Q: What are the target and the starting design?

The target is a peptidase: MIKSFGHRALKRLYEQDDGSRLPQDMVPRIAAILAALDSAGSPQDLDRPSLRLHPLKGKRQGKWAVTVRANWRITFSMSDGNAFDVDFEDYH

The binder is a nanobody, numbered sequentially along its chain: EVQLLESGGGLVQAGDSLRLSCAASGRTILLQVMGWFRQAPGKEREFVAAINWLEDSTYYADSVKGRFTISRDNAKNTVYLQMNSLKPEDTAIYYCAAGRLSRRDGYYRAEEYDYWGQGTQVTVSS

Here is the predicted structure of the unmutated complex.
Amino acid sequence: MIKSFGHRALKRLYEQDDGSRLPQDMVPRIAAILAALDSAGSPQDLDRPSLRLHPLKGKRQGKWAVTVRANWRITFSMSDGNAFDVDFEDYH
Amino acid sequence: EVQLLESGGGLVQAGDSLRLSCAASGRTILLQVMGWFRQAPGKEREFVAAINWLEDSTYYADSVKGRFTISRDNAKNTVYLQMNSLKPEDTAIYYCAAGRLSRRDGYYRAEEYDYWGQGTQVTVSS
Repeated sequence: MIKSFGHRALKRLYEQDDGSRLPQDMVPRIAAILAALDSAGSPQDLDRPSLRLHPLKGKRQGKWAVTVRANWRITFSMSDGNAFDVDFEDYH
Repeated sequence: EVQLLESGGGLVQAGDSLRLSCAASGRTILLQVMGWFRQAPGKEREFVAAINWLEDSTYYADSVKGRFTISRDNAKNTVYLQMNSLKPEDTAIYYCAAGRLSRRDGYYRAEEYDYWGQGTQVTVSS
């Protein structure tokens, strides 16, 4: 289950099937990542080559990132089979 | 709630080609995989092919590799099964399936699929 979001457009896509507030060319990929997070028991369930799953360090230790495309990432934390603070970011 | 609608089945001769379609409708946002299973008379249902939307990966049973191709249309939530070089052994009811994978490698297991179509008959005569 996804329990919280850091990004309102992600929440809207997840709860309402409405991707109109996201870059349209990325919506199918973002949706697939949200679906994987919803069903995941642990971060390792997203350990797929195309996602480039990796832990974050420093102030963001305890969070994970997966790649949507190019510099765009979805970040999250997980506890007890639930995803928290799911966010959508551009890394430059 | 997801609904799956298969089409494209029929009667063909050995060596012919056939293309099956499966359209998904409803709350499809949480789907991660769609695939095809088949069941011949007197046999258990068996995995044919699957496509994973997250990995852009396709998977095939050994008995159909090189002859069948699974693909999808991102715009329509539709999956296709192109079946070439058909054999009498391919005669079966073909079922579309869709689901949320709880396991990374669960694509060949019918119990990992939450939604099923009604099936479409494919008959290959010699």

How do they sit together?

A: All structures and binding effects here are predicted, not measured. The binder meets a largely helical surface. In CDR1, Arg27 hydrogen-bonds to the backbone of target Tyr14, while Ile29, Leu30 and Gln32 lie against the helices. In CDR2, Leu54 nestles among target Ala32, Ile33, Arg48 and Leu51, and Glu55 forms a salt bridge with target Arg48. In CDR3, Arg100 pairs with target Asp38.

Q: What does Q32N+R109T do? Binder Gln32 touches target Ala35 and hydrogen-bonds to Ser39; binder Arg109 has no steady contact.

A: Predicted binding is improved, and this variant becomes the template, the design that further replacements build on. Asn32 rests against target Ala32 and Ala35, and binder Arg27 gains a salt bridge to target Asp17. The shorter amide may suit the helix better, though Thr109, still out of contact, could contribute.

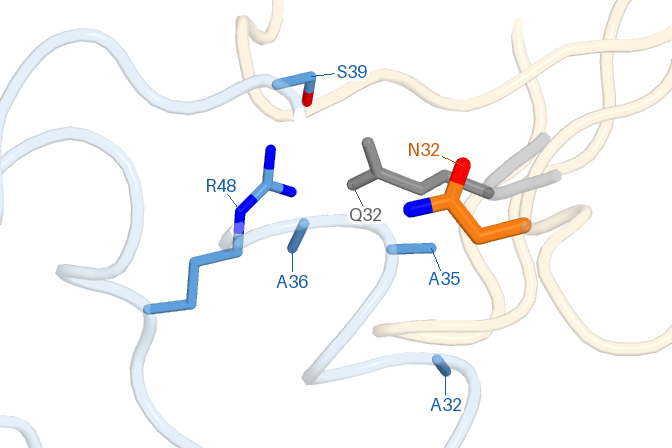
Q32N near target Ala32, Ala35 and Ser39, with the old side chain gray, the new one orange and target residues blue. Only one of the repeated predictions is pictured each time, with dashes for its possible hydrogen bonds; some don't hold up in repeat predictions, and the text doesn't count them.

Q: And R27S+L30H+R104P? Binder Arg27 pairs with target Asp17, Leu30 touches target Tyr14 and Ala31, and Arg104 bonds to target Asp47's backbone.

A: It ranks lower, with no reliable binding pose. Losing the salt bridge, making a hydrophobic contact more polar or constraining CDR3 could each be responsible.

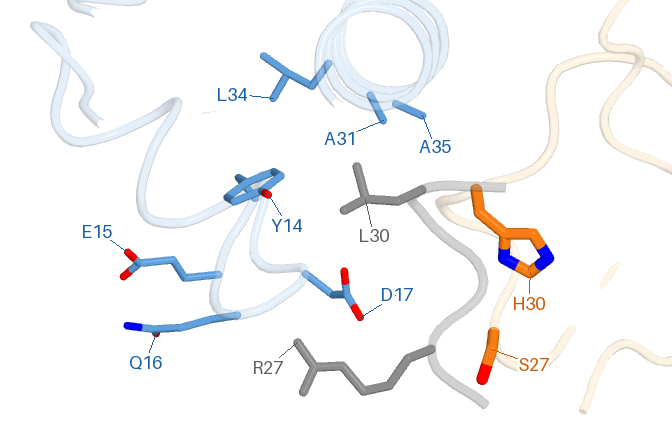
L30H and R27S near target Tyr14, Asp17 and Ala31.

Q: Binder Ile29 lies against target Leu13 and Asp17. What about I29V?

A: Predicted affinity increases, making this the template. Valine keeps both contacts with one carbon fewer, so a smaller branched side chain may fit more comfortably.

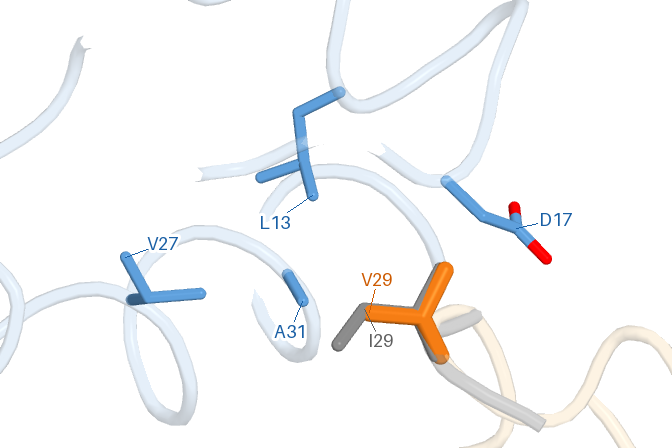
I29V beside target Leu13 and Asp17.

Q: How does E55K+R104N fare? Binder Glu55 and Arg104 both touch target Arg48, the glutamate through a salt bridge.

A: It ranks far lower and finds no dependable pose. Lysine probably turns attraction to Arg48 into repulsion, although Asn104's share is unknown.

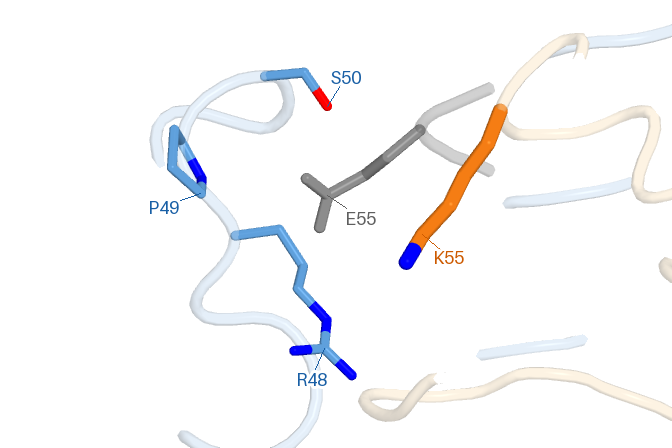
E55K near target Arg48 and Ser50.

Q: And E55D, which shortens that same acid?

A: Predicted binding is reduced. Asp55 keeps the salt bridge, but binder Asn32 loses touch with target Ala32, and binder Arg104 sits near the like-charged target Arg48. In this template, the shorter reach may shift the loops.

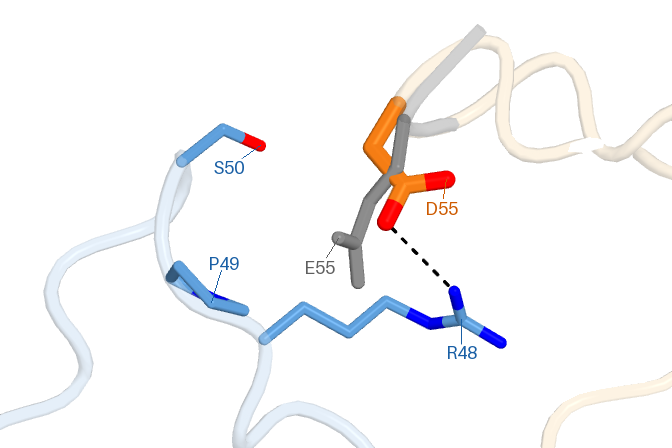
E55D near target Arg48 and Ser50.

Q: Binder Leu101 only grazes target Ala36, Ser39 and Arg48. What does L101E do?

A: Predicted binding is essentially unchanged, so the template stays. Glu101 makes no steady contact. Binder Arg27 and Glu55 lose their salt bridges, perhaps offset by new contacts with target Asp38 and Ser50.

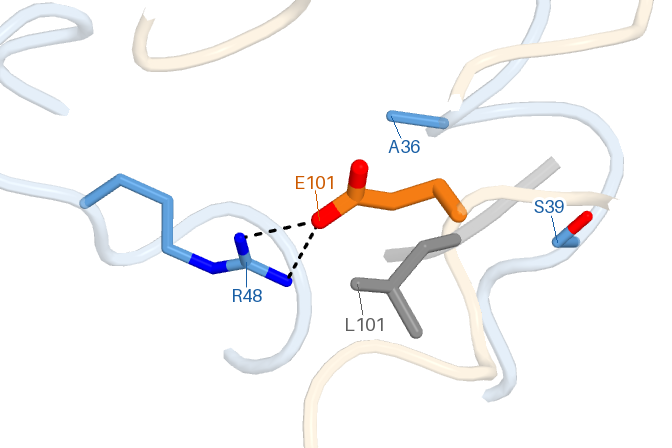
L101E near target Ala36, Ser39 and Arg48.

Q: What about L54A+L101G+S102T? Binder Leu54 sits by target Ile33 and Leu51, Leu101 is peripheral, and Ser102 touches target Ala36 and Ala40.

A: This is a much poorer predicted binder, without a convincing pose. Alanine would leave Leu54's hydrophobic niche underfilled, a plausible cause, though the CDR3 replacements may also matter.

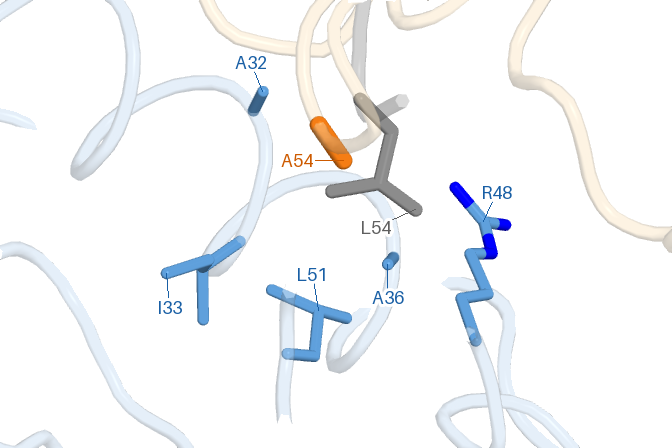
L54A among target Ile33, Arg48 and Leu51.

Q: And W53F+E55D+S102L? Binder Trp53 brushes target Ala32, Glu55 pairs with target Arg48, and Ser102 lies by target Ala36 and Ala40.

A: It ranks higher and becomes the template. Phe53 stays marginal, Asp55 keeps the salt bridge, and Leu102 also reaches target Asp45. Binder Asn32 gains hydrogen bonds to target Ala36 and Ser39, while binder Arg27 loses target Asp17. Since E55D alone ranks lower, its companions probably compensate, perhaps through leucine's larger nonpolar surface.

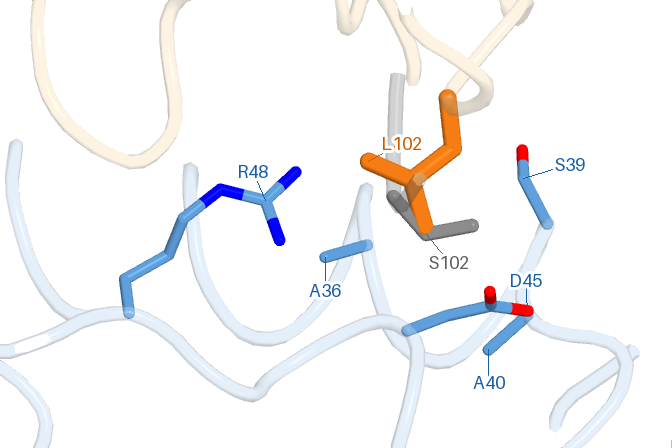
S102L near target Ala36, Ala40 and Asp45.

Q: Neither binder Met34 nor Arg103 has a steady target contact. How does M34V+R103F do?

A: Predicted affinity decreases. Phe103 leans on target Arg48, but binder Asp55 loses its packing there. The ring may compete for Arg48, or Val34, still out of contact, may alter CDR1's support.

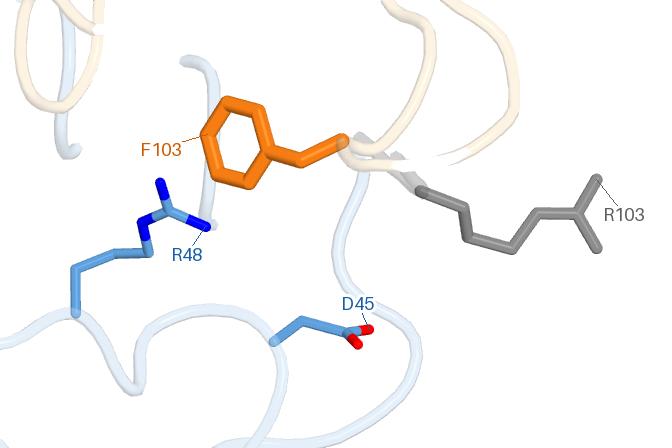
R103F near target Asp45 and Arg48.

Q: What of N52V+D55I? Binder Asn52 skims target Arg48, and Asp55 pairs with it.

A: Predicted binding is sharply reduced. Val52 has no steady contact, and Ile55 touches Arg48 but cannot form a salt bridge. Binder Asn32 also loses its hydrogen bonds. The missing charge is a likely contributor.

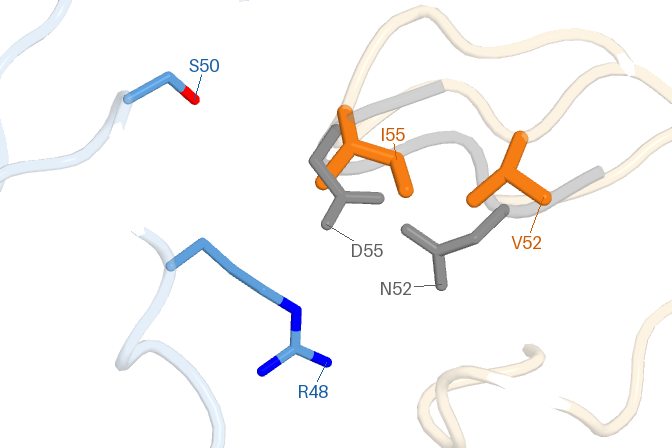
D55I and N52V near target Arg48 and Ser50.

Q: And V33A+S57T+L101E, at three binder positions now lacking steady contacts?

A: The variant ranks lower. Thr57 grazes target Arg48, and Glu101 touches target Ser39, which loses its hydrogen bond to binder Arg100's backbone. L101E alone is neutral in an earlier template, so the other replacements may be responsible.

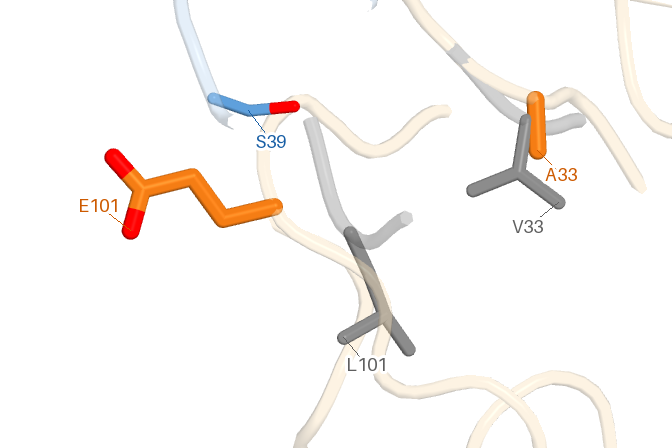
L101E and V33A, with target Ser39.

Q: Binder Leu31 brushes target Ala35, and Asp114 has no steady contact. What does L31I+D114N do?

A: Predicted affinity decreases greatly. Both positions stay peripheral, and binder Asn32 loses its bond to target Ala36's backbone. So small a contact change hardly explains the drop.

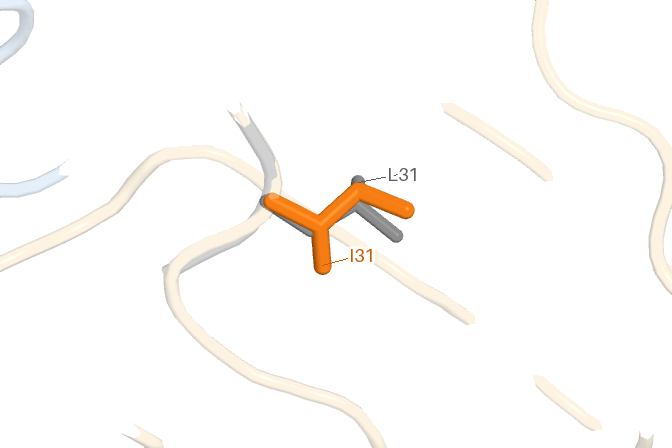
L31I, with no target residue close enough to draw.

Q: How about L31V+N52W+R100S? Binder Leu31 and Asn52 are marginal, and Arg100's backbone bonds to target Ser39.

A: It ranks far lower. Val31 remains marginal, Trp52 presses on target Arg48, and Ser100 contacts target Ala35 and Ser39. Binder Asn32 loses its hold on that helix, suggesting that the new contacts displace more useful ones.

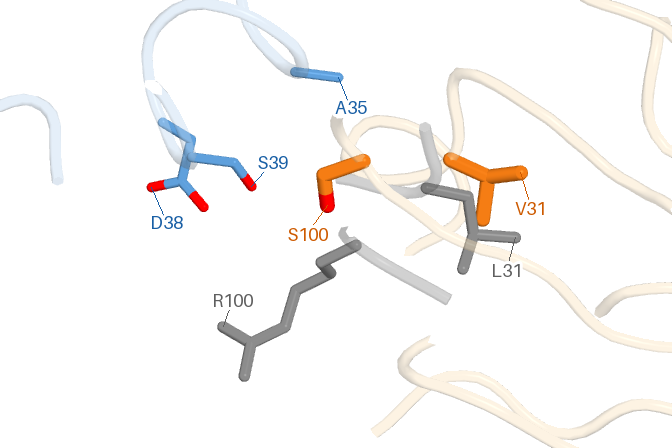
R100S and L31V near target Ala35, Asp38 and Ser39.

Q: And L31I+N52A+A110P? Binder Leu31 and Asn52 lightly touch target Ala35 and Arg48 respectively; Ala110 has no steady contact.

A: This is a better predicted binder and the new template. No contacts are gained, so they don't explain it. Ala52 might relieve crowding, or Pro110 might stiffen CDR3.

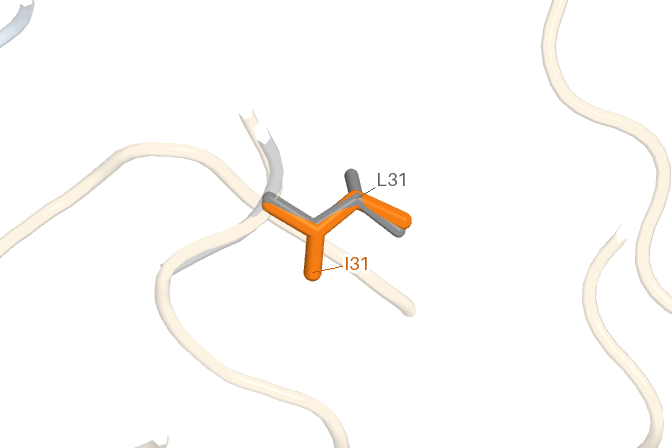
L31I, shown without target residues because none is close enough.

Q: What about R27D+N32W+L54Y? Binder Arg27 bonds to target Tyr14's backbone, Asn32 to target Ala35, Ala36 and Ser39, and Leu54 lies by target Ile33 and Leu51.

A: Predicted binding is greatly reduced, and no credible pose emerges. The large rings may overfill close-fitting sites, while Asp27 could repel target Asp17.

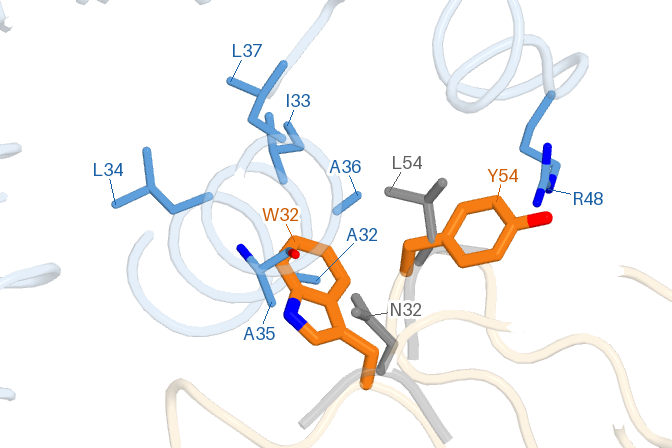
N32W and L54Y overlaid on the template's pose, near target Ile33, Ala35, Ala36 and Arg48.

Q: And L101E+D114N, where neither binder residue has a steady contact?

A: It ranks higher and becomes the template. Glu101 grazes target Ser39, and Asn114 stays clear. Ser39 loses its bonds to binder Asn32 and Arg100 but gains one to Leu102's backbone, while binder Arg104 bonds to target Gln44's backbone. CDR3 may settle differently. Both replacements also occur in lower-ranking variants, so their effect seems to depend on context.

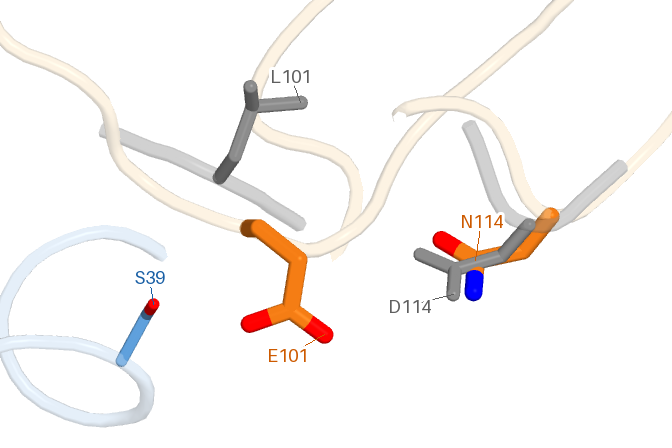
L101E and D114N, with target Ser39.

Q: Which design is best overall?

A: That last variant ranks far higher than the start and has a confidently predicted interface. It carries I29V+L31I+Q32N+N52A+W53F+E55D+L101E+S102L+R109T+A110P+D114N.

Its sequence is: EVQLLESGGGLVQAGDSLRLSCAASGRTVLINVMGWFRQAPGKEREFVAAIAFLDDSTYYADSVKGRFTISRDNAKNTVYLQMNSLKPEDTAIYYCAAGRELRRDGYYTPEEYNYWGQGTQVTVSS

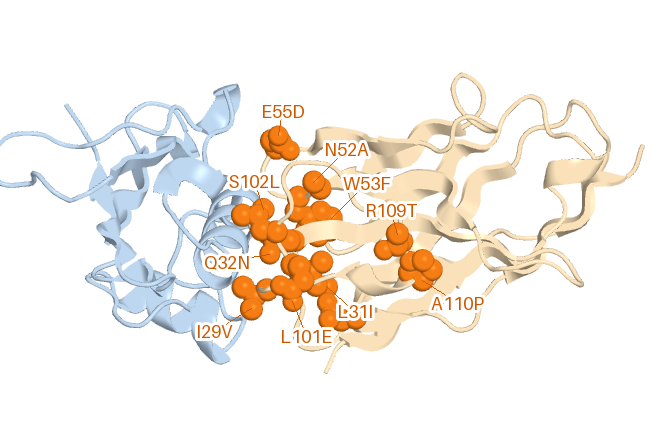
The final complex, with the target pale blue, the binder pale orange and side chains that differ from the start as orange spheres.

Q: What does this target want from a binder?

A: The predictions favor compact hydrophobic side chains against its helices: binder Val29 by target Leu13, Leu30 by Tyr14, Leu54 by Ile33 and Leu51, and Leu102 by Ala36. They favor a small amide at binder position 32, bonding to the backbone of target Ala35 and Ala36, and an acid at 55 facing target Arg48. Binder Arg27 bonds to the backbone of target Tyr14 and Glu15, and Arg100 pairs with target Asp38.

They disfavor variants that remove the acid at 55, replace either of those arginines, shrink Leu54, or put large rings at 32, 52 or 54. Most of these replacements come in combinations, so their individual costs remain uncertain.